The target is a GNAT-family N-acetylglutamate synthase from Gammaproteobacteria.

Target sequence: MTYNREGFSISNDESKVDVLRLKALLAGSYWAHDRDIDTITRSIKHSECFSLCDNDYFVGFARVVTDYSTFAYVADVIVDPDYRGKGLGKWLVDTVVNDARWKGQLMMLATDDAHALYERHGFSTSQKFMGINCR

Starting nanobody, numbered sequentially along the chain: QGQLVESGGGLVQPGGSLRLSCADAGDDFEYYEMAWYRQAPGKERELVARIYWNGKTEYADFVKGRFTISRDNAKSTLYLQMNSLKPEDTAMYYCARDVSTPSGDYYWGQGTRVTVSA

The two are predicted to dock like this:
């Protein structure tokens, strides 16, 4: 499935993930700056991925870990810093949240600094969730 | 430096087979989208087949099951197995690596010639 907006696209085709560009984007993140390429490729293969592109140039990403039935965990949402301020992050999150494969199910994510973005999409905090090895 | 070197071209009769190879001297071969293109005299370069980092393949309509693209990541080598060759397959065949830039550039090999004639 491919979604189009004025020269930008979002694709859920795993083959469209530019693994080397993704590693470079994640290197600038606080949560994945040290993630090696073997870990990145393994996570892609076990997730539903979304590639945001400017034509064929990979500029953003999201992935969802899911059983397609009871929950979806949203991870590694990132947009190239040079492409921020264009509404692309909102569009990427909209696309993920509204995907028919998990729409209406429990959706979870963790964020240090993007609460306002996700709250606009219906996310809220809950005391029900516990973690180990957080951060 | 990251050069692509094609081989395996030659003269073959209609109905014959050839296997093209493309050695990538660079690093990170396994993560690139790779492709074969061809160019017949007086025509534009056209896609023959593409293979993604995860092994997914795409073929031009004219291939119709006659050619198979594959990759060996351990040897950093791209292949094109060409069967049931026709005179219209005569062309220079190029290996291409998709270089992710805003302009959508490819990095090209020098090509290997395939001639199909009686």

Every structure here, and every gain, loss or tie, is computed rather than measured.

## Design 1: p.Asp28Asn

Asp28, in the nanobody's CDR1 loop, rests against target Leu20, and p.Asp28Asn removes its charge while keeping its shape. Computed binding goes down sharply. The variant has no reliable docked position, so any role for the lost charge is a guess.

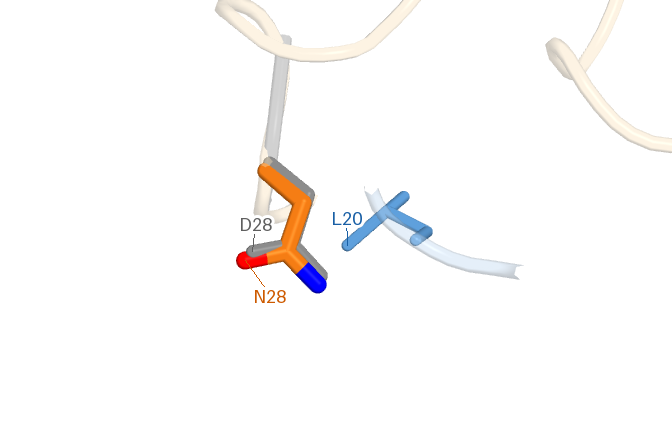
The p.Asp28Asn variant overlaid on the earlier pose near Leu20, with the old side chain gray, the new one orange and target residues blue. Each close-up shows one of several predicted models, with close polar atoms joined by dashes; the description keeps to bonds found in a majority of the models.

## Design 2: p.Tyr52Phe

In CDR2, Tyr52 touches target Ser15 and hydrogen-bonds to target Lys16. Removing its hydroxyl with p.Tyr52Phe is predicted to be tolerated, with essentially no change, and the starting nanobody remains the best design so far. Phe52 keeps the Ser15 contact without the hydrogen bond, suggesting that this bond adds little.

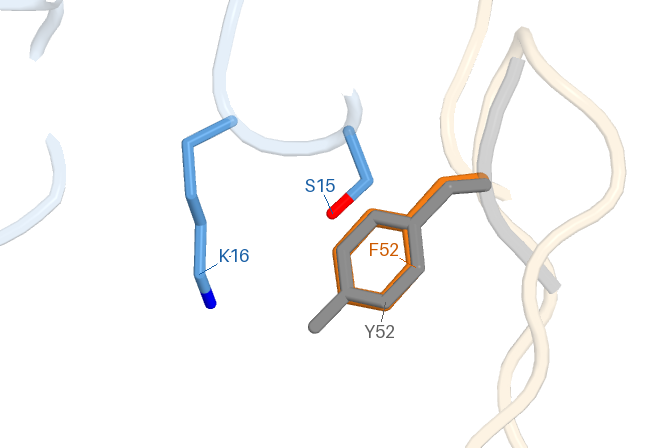
The p.Tyr52Phe mutation beside target Ser15 and Lys16.

## Design 3: p.Tyr52Val

With p.Tyr52Val, a short, branched side chain replaces the same ring next to target Ser15 and Lys16. Predicted binding is much weaker, and no dependable complex emerges. Since phenylalanine suffices, the ring probably matters more than the hydroxyl.

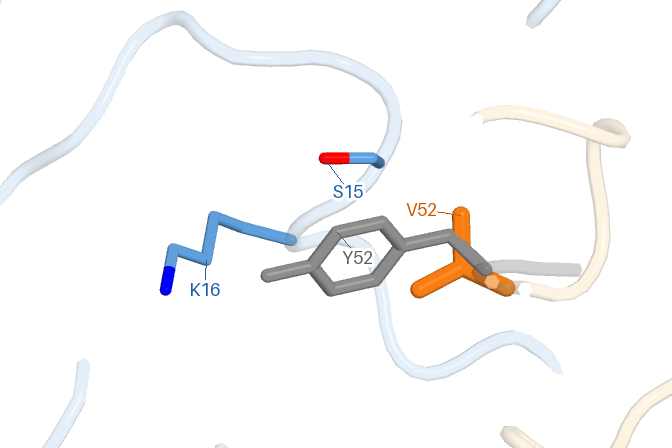
Target Ser15 and Lys16 with p.Tyr52Val.

## Design 4: p.Asp28Tyr

Back in CDR1, p.Asp28Tyr exchanges the small acid touching target Leu20 for a large aromatic. This design comes out far behind in the prediction. A ring can suit a leucine neighbor, but here the binding arrangement becomes uncertain, perhaps through added bulk or lost charge.

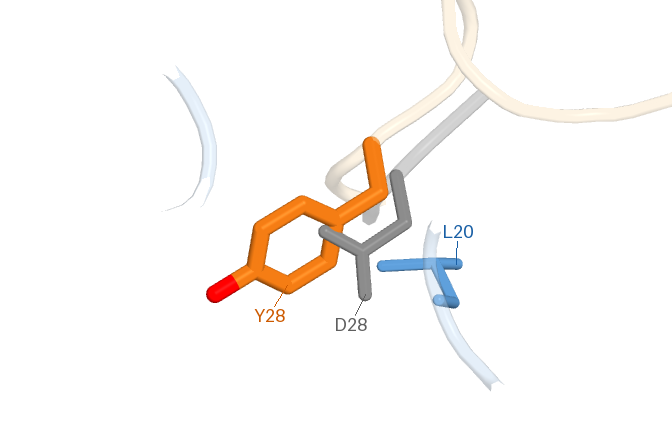
The p.Asp28Tyr mutation next to target Leu20.

## Design 5: p.Tyr32Phe

Tyr32 of CDR1 also leans on target Leu20, and p.Tyr32Phe takes away its hydroxyl. The modelled interface deteriorates. Phe32 still meets Leu20, so the contacts do not explain the loss.

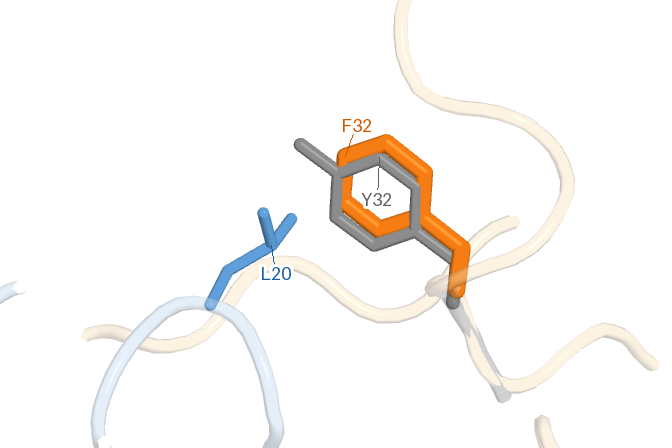
A close view of p.Tyr32Phe and target Leu20.

## Design 6: p.Tyr52Arg

The mutation p.Tyr52Arg puts a flexible, positive side chain where tyrosine meets target Ser15 and Lys16. It is predicted to be severely damaging, and the nanobody cannot be placed with confidence. Losing the ring is a likely cause, possibly compounded by repulsion from Lys16.

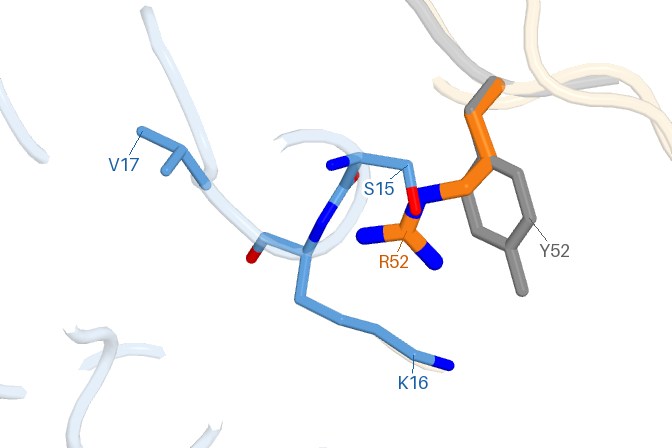
The p.Tyr52Arg variant laid over the earlier pose, with target Ser15, Lys16 and Val17.

## Design 7: p.Asn54His

Asn54 in CDR2 hydrogen-bonds to target Glu14 and lies against target Ser15. When p.Asn54His swaps its amide for an imidazole ring, computed binding goes down steeply. No trustworthy pose remains to inspect, but histidine may be unable to reproduce the amide's bonding geometry.

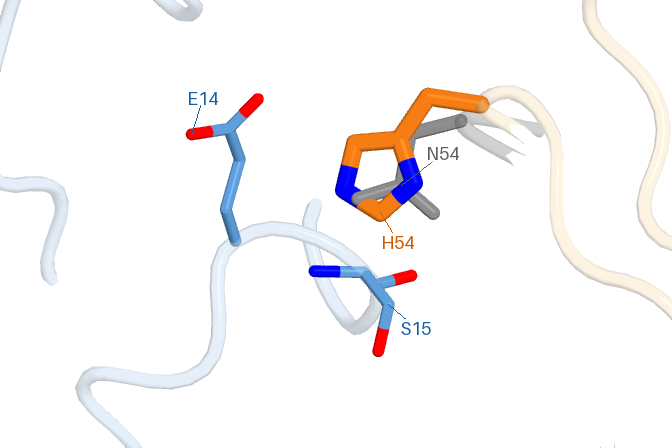
The p.Asn54His mutation beside target Glu14 and Ser15.

## Design 8: p.Tyr31His

Tyr31 in CDR1 covers Val19, Leu20, Ile37 and Thr41 on the target's helices, and p.Tyr31His makes its ring smaller and more polar. Predicted binding is far weaker. The new contacts are uncertain, though this mostly hydrophobic patch plausibly prefers tyrosine's broader surface.

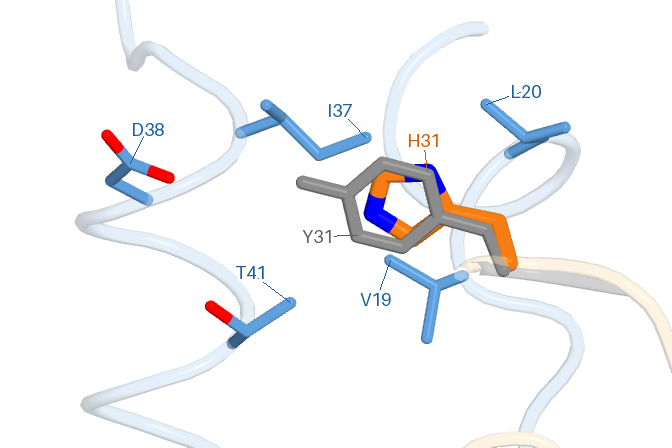
The p.Tyr31His variant superimposed on the earlier pose, among target Val19, Leu20, Ile37, Asp38 and Thr41.

## Design 9: p.Trp53Tyr

Trp53 in CDR2 hydrogen-bonds to the target backbone at Glu14 and Val17 and nestles against Ser15, Val19, Thr41, Ile44 and Lys45. With the smaller aromatic of p.Trp53Tyr, the modelled interface deteriorates badly, leaving no convincing placement. A single ring probably cannot span everything the indole reaches.

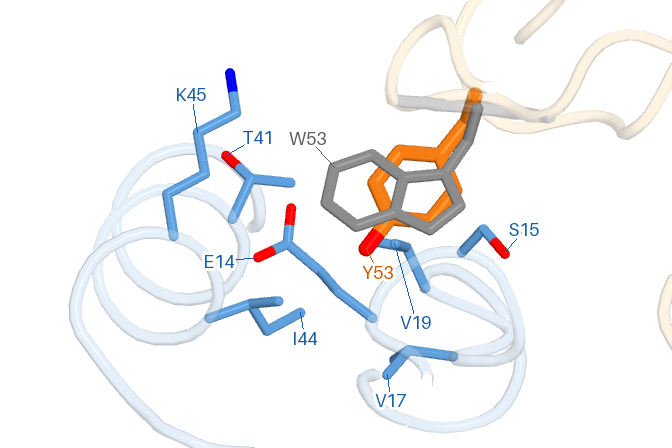
The p.Trp53Tyr variant on the earlier pose, with target residues including Glu14, Val17 and Ile44.

## Design 10: p.Pro102Tyr

In CDR3, Pro102 sits against Tyr57 on a target strand. Trading it for an aromatic through p.Pro102Tyr is predicted to be very damaging. The complex is too uncertain to read, but proline may both shape the loop and fit compactly against the target's ring.

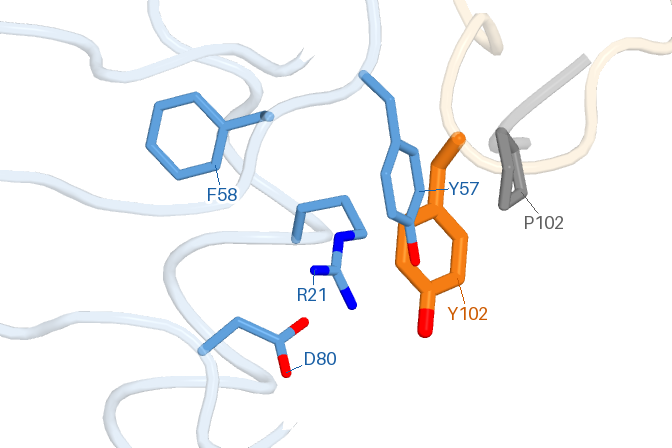
The p.Pro102Tyr variant overlaid on the earlier pose near target Arg21, Tyr57, Phe58 and Asp80.

## Design 11: p.Ser103Arg

Ser103 in CDR3 has no lasting contact with the target, and p.Ser103Arg makes it long and positively charged. Computed binding goes up, and this becomes the best design so far. Arg103 finds no steady partner either, while nanobody Tyr31 loses touch with target Thr41, so the contacts leave the gain unexplained.

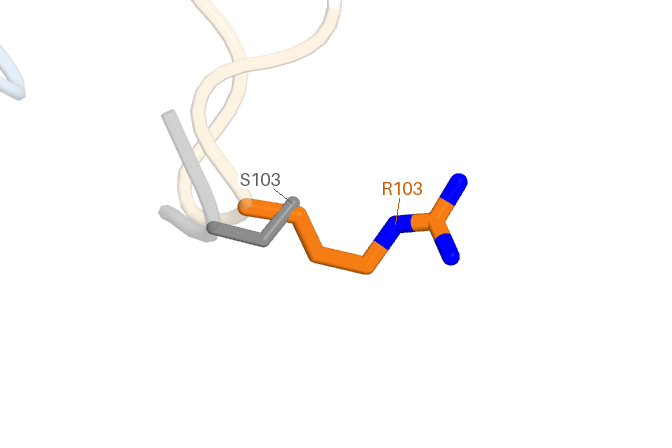
The p.Ser103Arg mutation, with no target residue close enough to draw.

## Design 12: p.Asp28Ser

With Arg103 carried forward, p.Asp28Ser shortens and neutralizes the CDR1 residue beside target Leu20. The design comes out behind in the prediction. Ser28 still touches Leu20, so that contact alone is no explanation. All three replacements remove a negative charge, which may be the common cause.

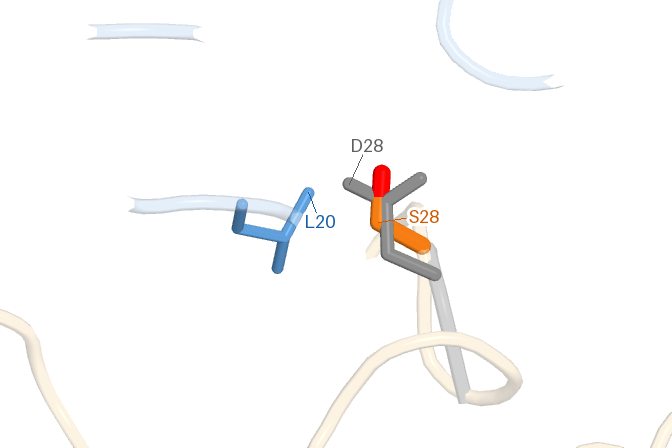
Target Leu20 with p.Asp28Ser.

## Design 13: p.Trp53Gln

The mutation p.Trp53Gln substitutes a flexible amide for the indole that links the target backbone at Glu14 and Val17 with the helix bearing Ile44. Predicted binding is much weaker, with no well-defined pose. Glutamine can form hydrogen bonds, but presumably lacks the broad surface this site needs.

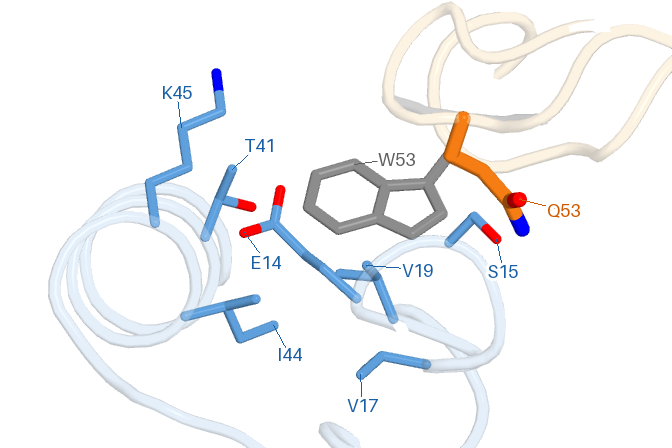
The p.Trp53Gln variant laid over the earlier pose, with target residues including Glu14, Val17 and Ile44.

## Design 14: p.Asp98Arg

Asp98 in CDR3 makes no consistent target contact, and p.Asp98Arg lengthens it and reverses its charge. The modelled interface improves greatly, making this the best design so far. Arg98 lies against Asp56 in a target loop and forms a salt bridge with it. The gain likely comes from reaching that acid with an opposite charge.

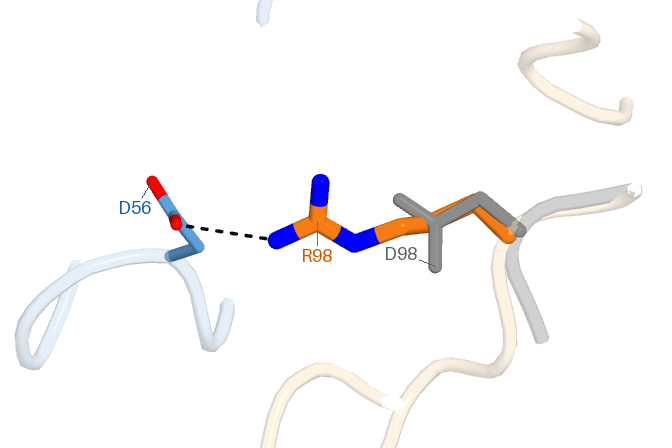
The p.Asp98Arg mutation and target Asp56.

## Design 15: p.Trp53Tyr

Now with Arg98 and Arg103 in place, p.Trp53Tyr again shrinks the ring that reaches from target Glu14 and Val17 to Thr41, Ile44 and Lys45. Computed binding goes down.

Tyr53 hydrogen-bonds to the backbone and side chain of target Glu14 and touches Ser15, Val17 and Val19. However, it loses the Val17 backbone bond and the contacts with Thr41, Ile44 and Lys45, while nanobody Asn54 loses its bond to Glu14. This supports the idea that tryptophan's reach matters.

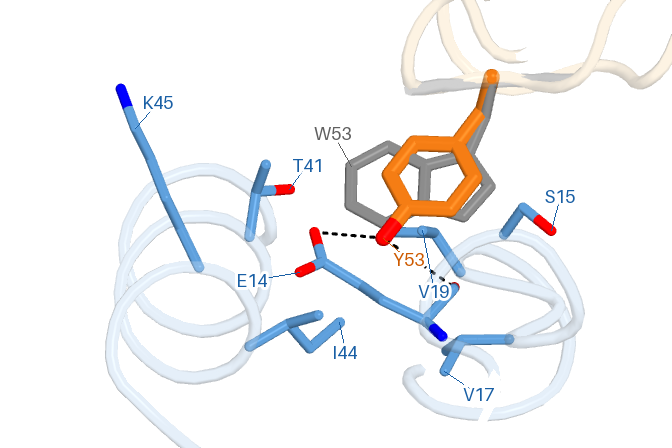
The p.Trp53Tyr mutation among target Glu14, Ser15, Val17, Val19, Thr41, Ile44 and Lys45.

## Design 16: p.Asn54Asp

Nanobody Asn54 bonds to target Glu14 and touches Ser15, and p.Asn54Asp turns its amide into an acid. The change is predicted to be damaging. Asp54 stays against Ser15 and hydrogen-bonds to it instead of Glu14, while nanobody Tyr52 loses its bond to target Lys16. A carboxylate lacks the amide's hydrogen-bond donor and probably repels Glu14.

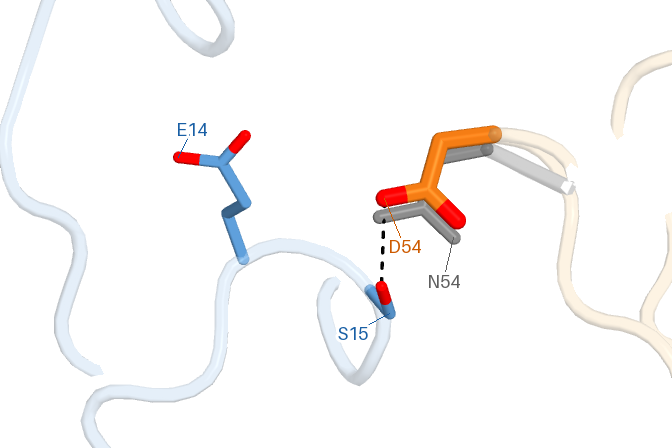
Target Glu14 and Ser15 with p.Asn54Asp.

## Design 17: p.Arg98Tyr

The mutation p.Arg98Tyr replaces the arginine salt-bridged to target Asp56 with a neutral aromatic. Predicted binding is weaker than for the best design so far, so Arg98 stays. Tyr98 hydrogen-bonds to the backbone of Asp56, apparently an incomplete substitute for the charge pair.

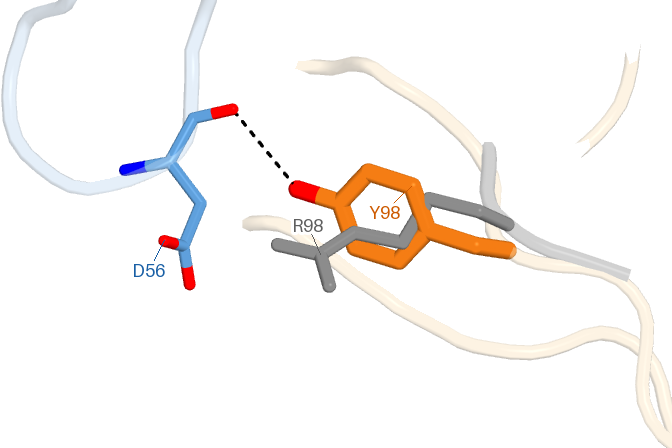
The p.Arg98Tyr mutation beside target Asp56.

## What the predictions favor

The best design overall carries p.Asp98Arg and p.Ser103Arg. Its predicted binding is far stronger than the starting nanobody's, and its interface is modelled with confidence.

Final sequence: QGQLVESGGGLVQPGGSLRLSCADAGDDFEYYEMAWYRQAPGKERELVARIYWNGKTEYADFVKGRFTISRDNAKSTLYLQMNSLKPEDTAMYYCARRVSTPRGDYYWGQGTRVTVSA

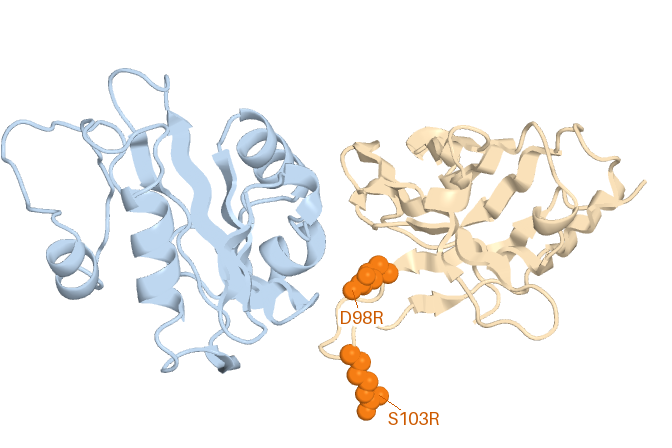
The final complex, with the target pale blue, the nanobody pale orange and the side chains from p.Asp98Arg and p.Ser103Arg as orange spheres.

The predictions favor a binder with an aromatic core: Trp53 reaching from the target's Glu14 and Val17 backbone to the Ile44 helix, Tyr31 covering target Val19, Leu20 and Ile37, and tyrosine or phenylalanine at position 52 against target Ser15.

Around that core, they favor the neutral amide of Asn54 facing target Glu14, Asp28 and Tyr32 beside target Leu20, and Pro102 against target Tyr57. Arginine at position 98 supplies a positive partner for target Asp56, and arginine at 103 helps for reasons the contacts do not reveal. Nanobody Lys56 and Ser100 also meet target acids, Asp13 and Asp18 respectively, although no mutation tests them.

The changes to avoid, by these predictions, are shrinking the rings at binder positions 31 and 53, removing the ring at 52, dropping the hydroxyl at 32, neutralizing Asp28, putting an acid or histidine at 54, and exchanging Pro102 or Arg98 for tyrosine.